User: Let's work through a nanobody designed against a DUF167 domain-containing protein from Ferroplasma sp., edit by edit. Both chains are numbered sequentially from their first residue.
Target sequence: MANYINVHVHRGKSGISPGKEWYDVYTMEPFENNRANRDIINQLSKYFNIDYRSIEIARGPTSRKKVIKIND
Starting nanobody: QVQLQESGGGSVQAGGSLKLSCAASGRTFSRYILGWFRQAPGQDREFVATIYRGGATYYADSVKGRFTISRDNAKNTGYLQMNSLKPEDTAVYYCAAKRNFGGIGEENYAYWGQGTQVTVSS

Co-folded model of the target and the binder:
């Protein structure tokens, strides 16, 4: 079953803060070479207890505002 | 798909503690994200706490440090431990559940209990 969630990315100590309409995800990783994106996916995987391969960035791979697809 | 029933409400003096339970019936309790909401008379229903499938928790600022959400998947039951209770915690408390990964807005929770009253007196 596929779910889409909105994520807003911020620089800062790793963590996830859920909101009414989006998740705020914090990362210390650079926004280059997909390092931030890989960290965001790993954090979401742990947070939701799902395989990281079930998580992909559907929109905004280079944007701080992303749409994430989760196949659960 | 899942039915929820709260218990453990009651009256307590300020500073006291209560533990609410949310008994779930139906399939696959462990795949649901659980939340607690509350509604005081004349107020909108407000978010209290949520616990995700992986055990991560999130709390409203007004209860952080005083309330603890937990779950026991083997017993199909969620819990809300409420310590250091204040009169402003007086409300009907609702257990809620969802399978989607949306945010903490109540519109994302598909299944709701009927509520249990908590009254905190001065």
């Amino acid at each position: 079953m596929a779910n889409y969630i909105n994520v807003h990315v911020h620089r800062g100590k790793s963590g996830i803060s859920p909101g009414k309409e989006w998740y705020d995800v914090y990362t210390m990783e650079p926004f280059e070479n997909n390092r931030a994106n890989r960290d965001i996916i790993n954090q979401l995987s742990k947070y939701f207890n799902i395989d990281y391969r079930s998580i992909e960035i559907a929109r905004g791979p280079t944007s701080r505002k992303k749409v994430i697809k989760i196949n659960d | 798909q899942v039915q929820l029933q709260e218990s453990g409400g009651g009256s307590v003096q300020a500073g006291g503690s209560l533990k609410l339970s949310c008994a779930a019936s139906g399939r696959t309790f462990s795949r649901y994200i659980l939340g607690w909401f509350r509604q005081a008379p004349g107020q909108d229903r407000e978010f209290v706490a949520t616990i995700y499938r992986g055990g991560a928790t999130y709390y409203a600022d007004s209860v952080k440090g005083r309330f603890t959400i937990s779950r026991d998947n083997a017993k199909n039951t969620g819990y809300l431990q409420m310590n250091s209770l204040k009169p402003e915690d007086t409300a009907v408390y609702y257990c809620a559940a969802k399978r989607n990964f949306g945010g903490i807005g109540e519109e994302n929770y598909a299944y709701w209990g009927q509520g249990t009253q908590v009254t905190v007196s001065s």
What surface of the target does the binder cover?

Reply: A mixed one. Its greasy part is formed by Tyr47 and Phe48 on a helix, Pro18 on a strand and Ile50 in a loop. Strand residues Asn3, Tyr23, Ile70 and Asp72 lie around it, and the loop Gly19-Lys20-Glu21 forms another edge. On the binder, Arg31 in CDR1 and Arg53 in CDR2 each form a salt bridge with target Asp72. Tyr52, Ala56 and Tyr58 in CDR2 cover the helix and Pro18. In CDR3, Phe101 sits among Asn3, Phe48, Ile50, Ile70 and Asp72, while Ile104 lies on Pro18 and Gly19. All the binding effects given here come from a structure prediction model, not from a laboratory test.

User: The starting design is the first reference, then. Round one is Asn100Pro, early in CDR3. What happens?

Reply: The edit is strongly disfavored by the calculation, so the reference stays. Asn100 has only slight contact with target Asn3, so little direct contact is at stake. With proline the model no longer places this residue reliably. Proline is rigid, and a likely reason is that it disturbs the loop that presents neighboring Phe101.

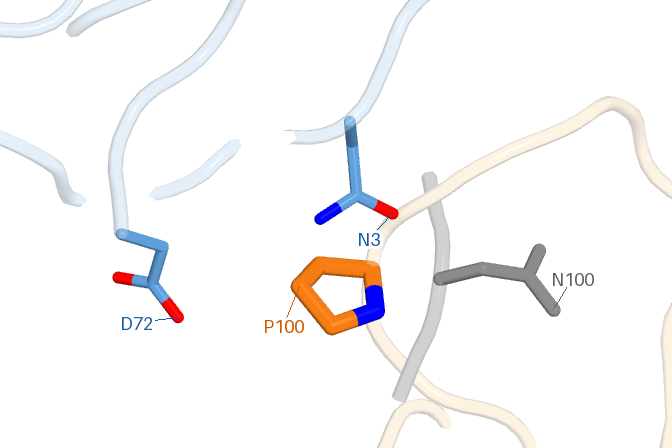
Asn100Pro laid onto the earlier design's pose, with the old side chain gray, the new one orange, and target Asn3 and Asp72 blue. Here and below, any dashes link polar atoms that lie close in one sampled model; the description keeps to bonds found in a majority of the models.

User: Next, Tyr52Arg in CDR2, on the same reference?

Reply: The predicted effect is negative, and plainly so; the reference is unchanged. Tyr52 lies against Pro18, Tyr47 and Phe48 of the target. Arginine has no dependable position there. Probably a charged, non-aromatic side chain is a poor replacement for tyrosine on such a greasy patch.

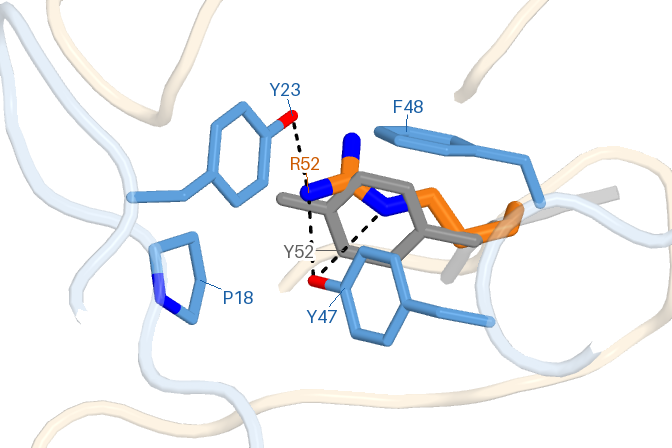
Tyr52Arg beside target residues Pro18, Tyr23, Tyr47 and Phe48.

User: Now two edits together: Arg53His in CDR2 plus Gly105Tyr in CDR3.

Reply: Strongly disfavored, and neither edit is kept. Arg53 gives up its salt bridge with target Asp72, and Gly105, which lightly meets Lys20, becomes a large aromatic residue. Neither new side chain is placed with confidence. The pair can't show which edit does the harm.

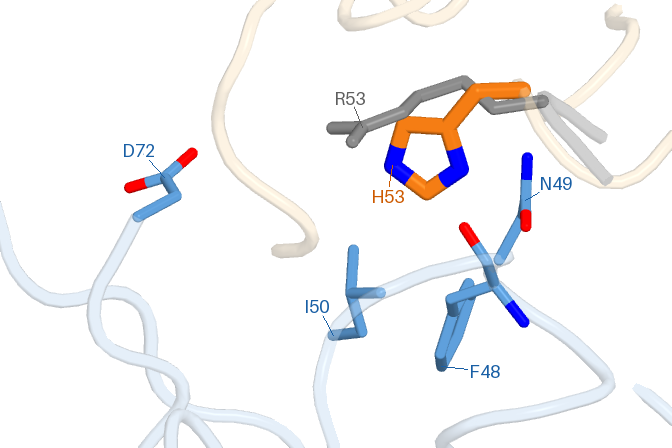
Arg53His near target residues Phe48, Asn49, Ile50 and Asp72.

User: What about Ile104Asp, in CDR3?

Reply: The calculation disfavors it by a plain margin, so isoleucine stays. Ile104 rests on Pro18 and Gly19, and its backbone hydrogen-bonds with the backbone of Gly19. The model finds no reliable arrangement for aspartate. A charged side chain is likely a bad match for a spot where a greasy one covers proline.

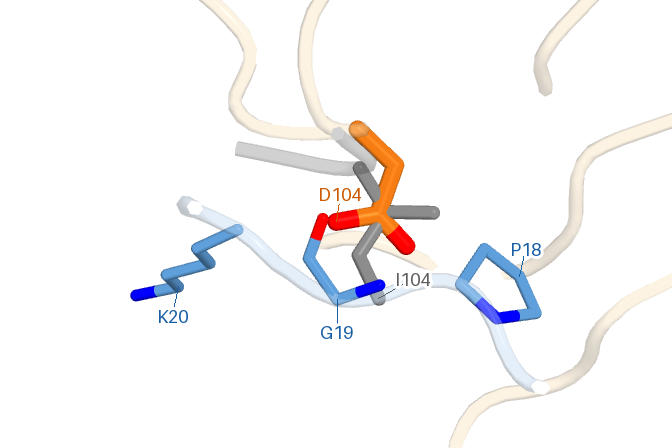
Ile104Asp at target residues Pro18, Gly19 and Lys20.

User: Tyr58Ser shrinks a CDR2 side chain that touches Pro18. Does that matter?

Reply: Hardly: the predicted effect is close to neutral, and the reference stays. Serine still touches target Pro18, although Phe101 loses its backbone hydrogen bond to Asn3. It seems the full size of tyrosine isn't essential at this position.

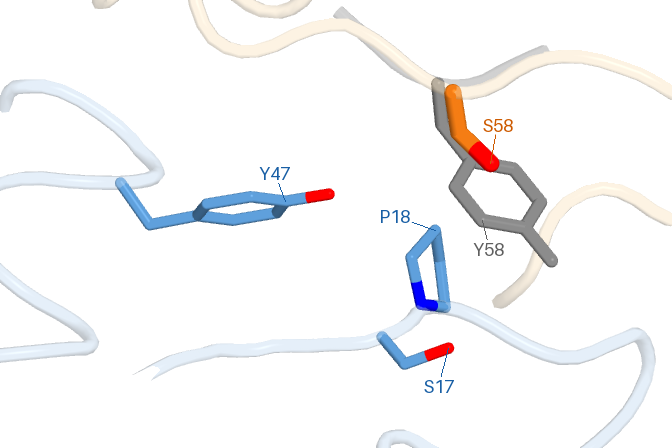
Tyr58Ser with target residues Ser17, Pro18 and Tyr47.

User: Phe101Asn goes to the middle of the CDR3 contact. How does it fare?

Reply: Very badly in the prediction, which strongly disfavors it; phenylalanine remains. Phe101 touches Asn3, Phe48, Ile50, Ile70 and Asp72, and its backbone hydrogen-bonds to Asn3 and Tyr23. With asparagine, no trustworthy placement is left. A small polar side chain probably can't replace the greasy contact with Phe48, Ile50 and Ile70.

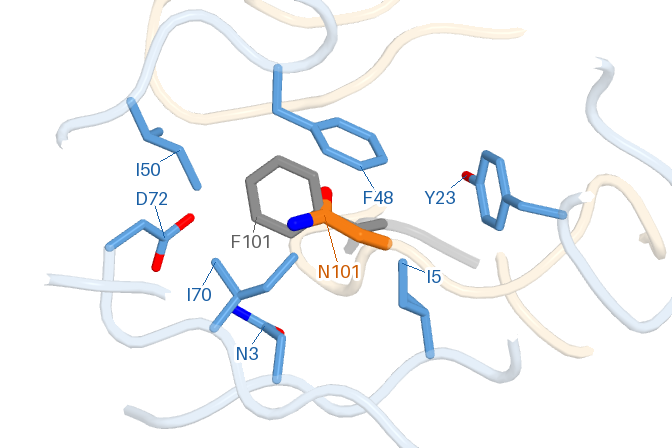
Phe101Asn among target residues Asn3, Ile5, Tyr23, Phe48, Ile50, Ile70 and Asp72.

User: Another pair: Arg53Ser in CDR2 plus Ile104Gln in CDR3.

Reply: The predicted effect is negative, clearly though not drastically, and both edits are dropped. Serine has no charge with which to keep the salt bridge to Asp72, and glutamine swaps a greasy side chain for a polar one beside Pro18 and Gly19. Neither is positioned reliably, and the result belongs to the pair.

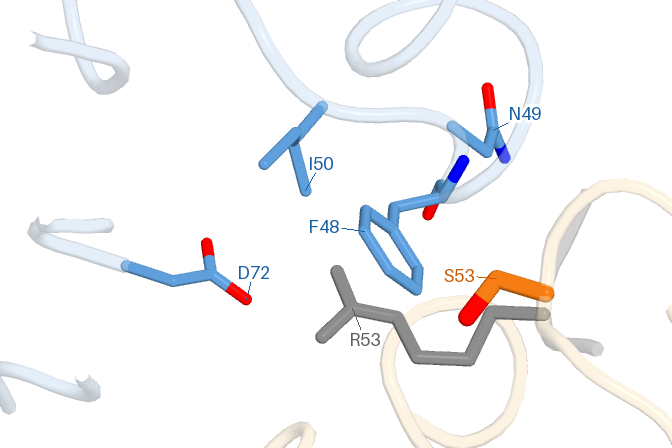
Arg53Ser near target residues Phe48, Asn49, Ile50 and Asp72.

User: And Asn108His, late in CDR3?

Reply: About neutral, so the reference carries on as it is. Asparagine only grazes target Lys20, and histidine does the same. Phe101's backbone hydrogen bond to Asn3 disappears, with no clear cost overall. With so little contact before or after, a small effect is unsurprising.

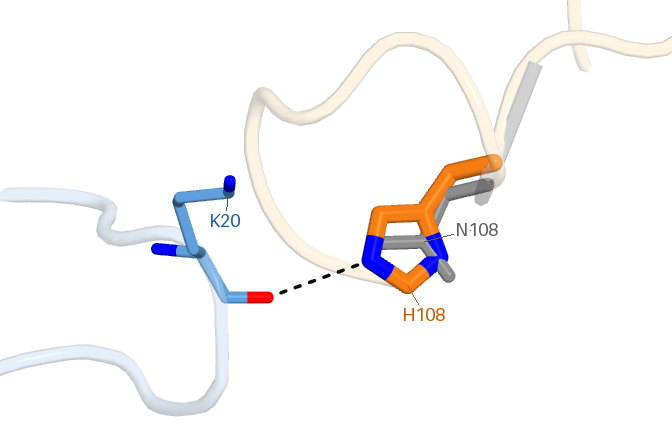
Asn108His beside target Lys20.

User: Arg31Ser in CDR1 plus Phe101Gln in CDR3?

Reply: Both edits are rejected, as the calculation plainly disfavors the combination. Arg31 loses its salt bridge with Asp72, and Phe101 its greasy contacts and backbone hydrogen bonds. Neither replacement has a dependable pose. Losing charge pairing and greasy contact together may explain the drop, but the shares can't be divided.

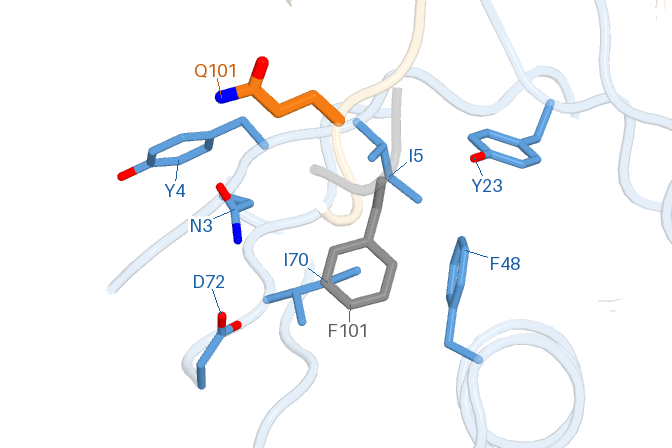
Phe101Gln among target residues Asn3, Tyr4, Ile5, Tyr23, Phe48, Ile70 and Asp72.

User: Gly105Ile adds a greasy side chain next to Lys20. Is it useful?

Reply: It makes next to no difference in the prediction, and glycine stays. Isoleucine does lie against Lys20, where glycine had only slight contact. Covering a charged lysine with a greasy side chain may simply bring little.

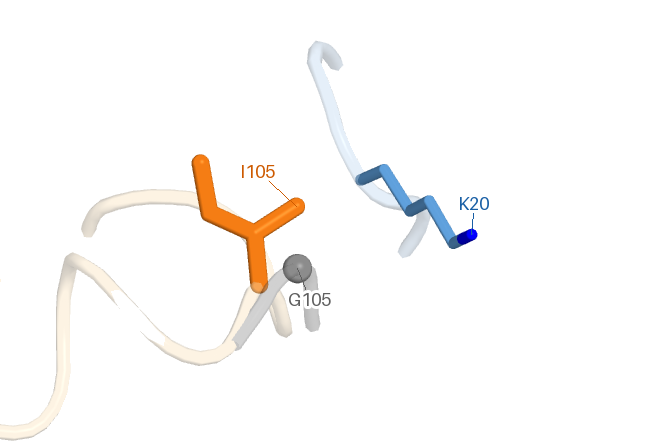
Gly105Ile beside target Lys20.

User: Gly102Arg, then: a long, charged side chain in the middle of CDR3.

Reply: This one is strongly favored by the calculation, and the reference now carries Gly102Arg. The backbone hydrogen bond from position 102 to target Tyr23 is kept. Elsewhere, Tyr52 gains a hydrogen bond to Tyr23, and Gly105 gains one between its backbone and that of Lys20. Those added bonds may account for the gain. The arginine side chain itself has no listed target contact, so its own role stays unexplained.

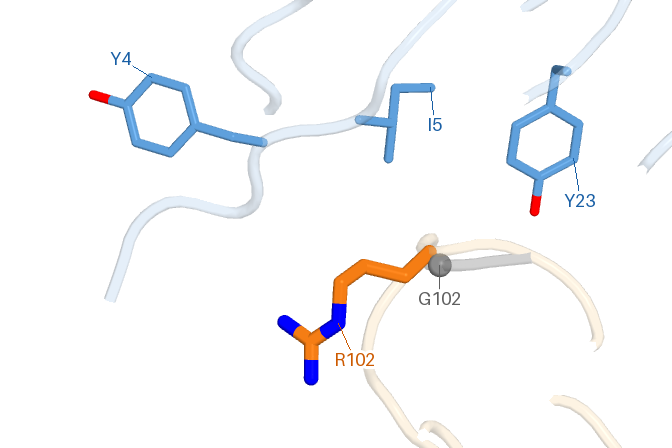
Gly102Arg near target residues Tyr4, Ile5 and Tyr23.

User: On that new reference, Phe101Val keeps position 101 greasy but makes it smaller.

Reply: Even so, it is strongly disfavored, and phenylalanine stays. Valine touches Phe48 and Ile5 and keeps the backbone hydrogen bond to Tyr23, but contact with Asn3, Ile50, Ile70 and Asp72 is gone. So is Gly105's backbone bond with Lys20. Valine is probably too small to fill the space phenylalanine occupies.

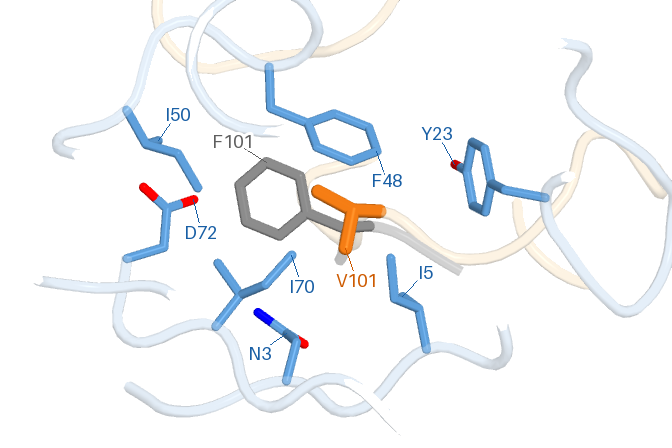
Phe101Val among target residues Asn3, Ile5, Tyr23, Phe48, Ile50, Ile70 and Asp72.

User: Gly103Trp plus Asn108Asp, both in CDR3?

Reply: The predicted effect is strongly negative, and the reference keeps Gly103 and Asn108. Gly103 sits close to Gly19, Lys20 and Tyr23, and Asn108 near Lys20. Neither new side chain settles into a credible position. Tryptophan may be too bulky for so close an approach, though the pair doesn't isolate it.

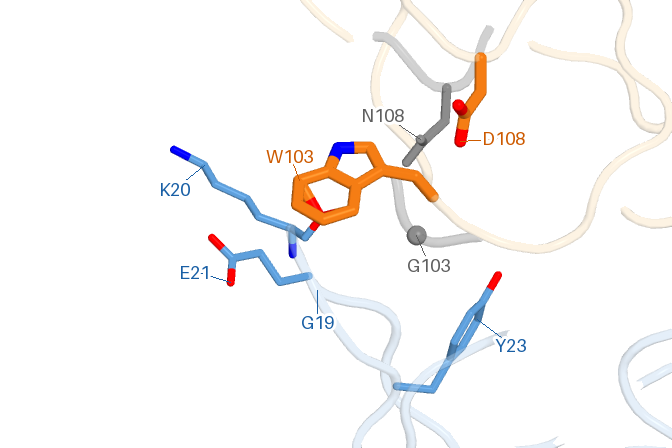
Gly103Trp and Asn108Asp near target residues Gly19, Lys20, Glu21 and Tyr23.

User: Next, Arg53Ile in CDR2 plus Glu107Tyr in CDR3.

Reply: Nearly neutral, and neither edit is adopted. Isoleucine can't keep the salt bridge with Asp72. Tyrosine, for its part, removes a negative charge that sits near the target's own negative Glu21. Neither new residue has a lasting contact. A loss and a relief may cancel here, but the pair can't prove it.

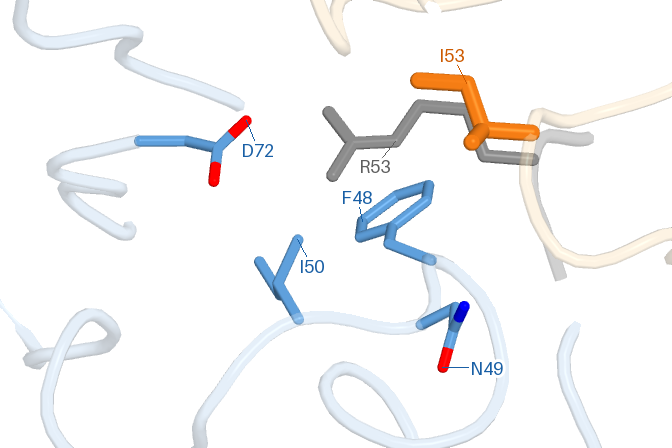
Arg53Ile near target residues Phe48, Asn49, Ile50 and Asp72.

User: Glu107Gly plus Ala110Asp, again in CDR3?

Reply: This pair is favored by the calculation, by a plain margin, so both edits join Gly102Arg in the reference. Glycine takes the negative charge away from Glu21, which probably eases a repulsion. Ala110 has no lasting target contact, and neither does its aspartate replacement. Ile104 also gains a backbone-to-backbone hydrogen bond with Lys20. Credit stays with the pair.

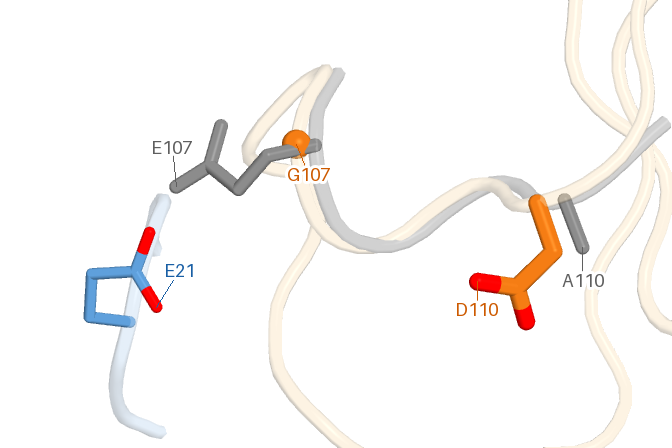
Glu107Gly and Ala110Asp, with target Glu21.

User: Now Gly103Leu plus Gly105Asp. Could an aspartate pair with Lys20?

Reply: The charges would suit each other, yet the combination is strongly disfavored and both glycines stay. Gly103 nestles near Gly19, Lys20, Glu21 and Tyr23, and Gly105's backbone bonds with that of Lys20. Both replacements lack a reliable pose, so no pairing with Lys20 can be claimed. Side chains may crowd this close contact, but the edits aren't separated.

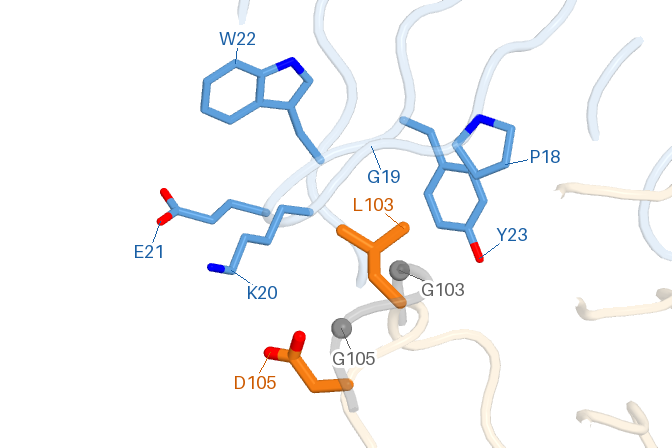
Gly103Leu and Gly105Asp near target residues Pro18, Gly19, Lys20, Glu21, Trp22 and Tyr23.

User: Phe101Tyr plus Gly103Ser looks gentler: one added hydroxyl and one small side chain.

Reply: The predicted effect is still plainly negative, and neither is kept. On paper the contacts improve: Tyr101 hydrogen-bonds to Asp72 and regains the backbone bond to Asn3, while Ser103 hydrogen-bonds to the backbone of Gly19 and Trp22. Against that, Tyr101 no longer touches Ile50, and Asn108 loses its side-chain hydrogen bond to the backbone of Lys20. The contacts alone don't settle why the balance is unfavorable.

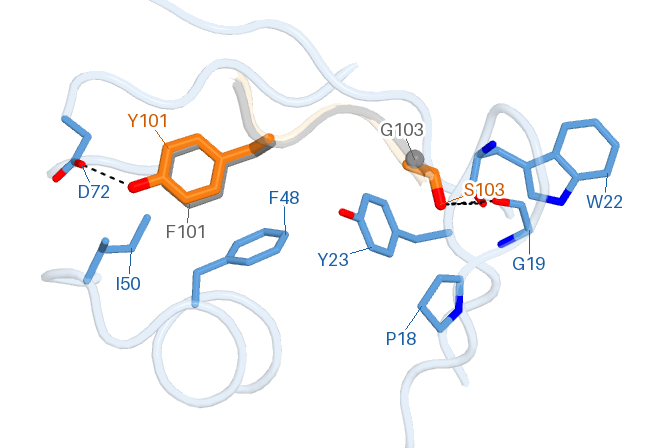
Phe101Tyr and Gly103Ser among target residues Pro18, Gly19, Trp22, Tyr23, Phe48, Ile50 and Asp72.

User: Gly103Arg tests position 103 by itself. What does the model say?

Reply: Strongly disfavored, so glycine holds its place. It lies near Gly19, Lys20, Glu21 and Tyr23, and arginine finds no dependable position among them. The likeliest reason is size: a long side chain has little room where glycine comes so close.

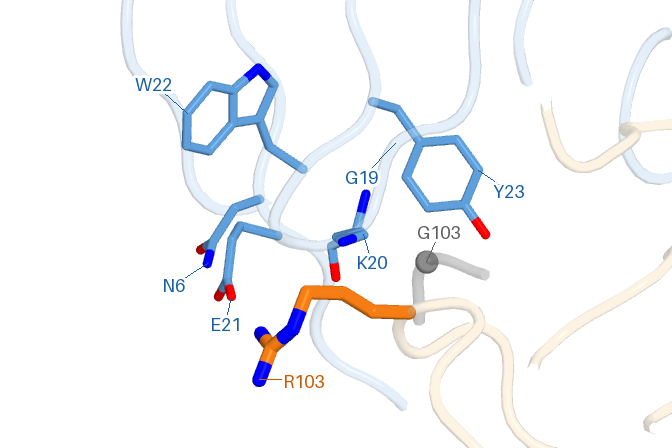
Gly103Arg near target residues Asn6, Gly19, Lys20, Glu21, Trp22 and Tyr23.

User: And Gly54Thr, in CDR2 by the target's helix?

Reply: It is disfavored, plainly, and the reference remains as it was. Glycine has slight contact with Phe48 and Asn49. Threonine touches both more fully and adds a side-chain hydrogen bond to the backbone of Tyr47. The contacts therefore don't explain the loss; they only show that more contact isn't always a predicted gain.

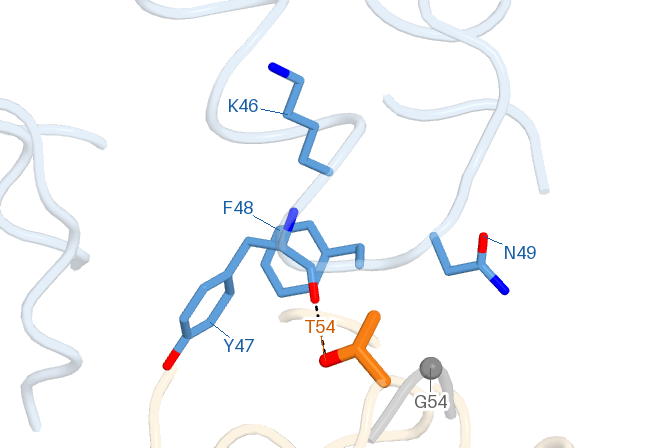
Gly54Thr beside target residues Lys46, Tyr47, Phe48 and Asn49.

User: Where does that leave the design?

Reply: The best design is the starting nanobody with Gly102Arg, Glu107Gly and Ala110Asp, and the calculation strongly favors it over the start. Its modelled interface keeps both salt bridges to Asp72 and the Phe101 contacts. It also has hydrogen bonds from Tyr52 to Tyr23, from the backbones of Ile104 and Gly105 to that of Lys20, and from Asn108 to Glu21 and the backbone of Lys20.
Final nanobody: QVQLQESGGGSVQAGGSLKLSCAASGRTFSRYILGWFRQAPGQDREFVATIYRGGATYYADSVKGRFTISRDNAKNTGYLQMNSLKPEDTAVYYCAAKRNFRGIGEGNYDYWGQGTQVTVSS

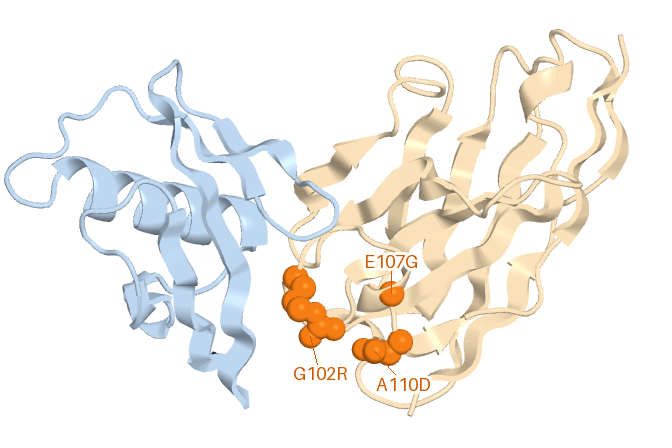
The whole final complex, with the target pale blue, the binder pale orange, and the side chains that differ from the start as orange spheres.

User: So what does this target want from a binder?

Reply: Above all, the predictions favor a large, greasy aromatic at position 101, against Phe48, Ile50 and Ile70. Asparagine and valine each fail there alone; glutamine and tyrosine were tried only alongside other edits, and both pairs are disfavored too.

At 52, an aromatic suits Pro18, Tyr47 and Phe48 better than arginine does. At 104, a greasy residue is favored over aspartate, and probably over glutamine, which was seen only in a pair. Position 58 is tolerant, since serine serves about as well as tyrosine.

Near the Gly19-Lys20-Glu21 loop, glycine at 103 is the safest choice: arginine alone is strongly disfavored, and every pair that changes this position also loses. Position 105 accepts isoleucine without benefit, while tyrosine and aspartate appear only in losing pairs. At 108, histidine is neutral. Avoiding a negative charge at 107, near Glu21, looks sensible, but the supporting gain is shared with Ala110Asp.

Arginines at 31 and 53 match the negative Asp72, yet their worth is less certain. Arg31 was never changed alone, and one pair that removes Arg53 is nearly neutral.

Finally, the predictions favor arginine at 102, for reasons its contacts don't show, and advise against proline at 100 and threonine at 54. Whether any of these designs really binds remains unknown.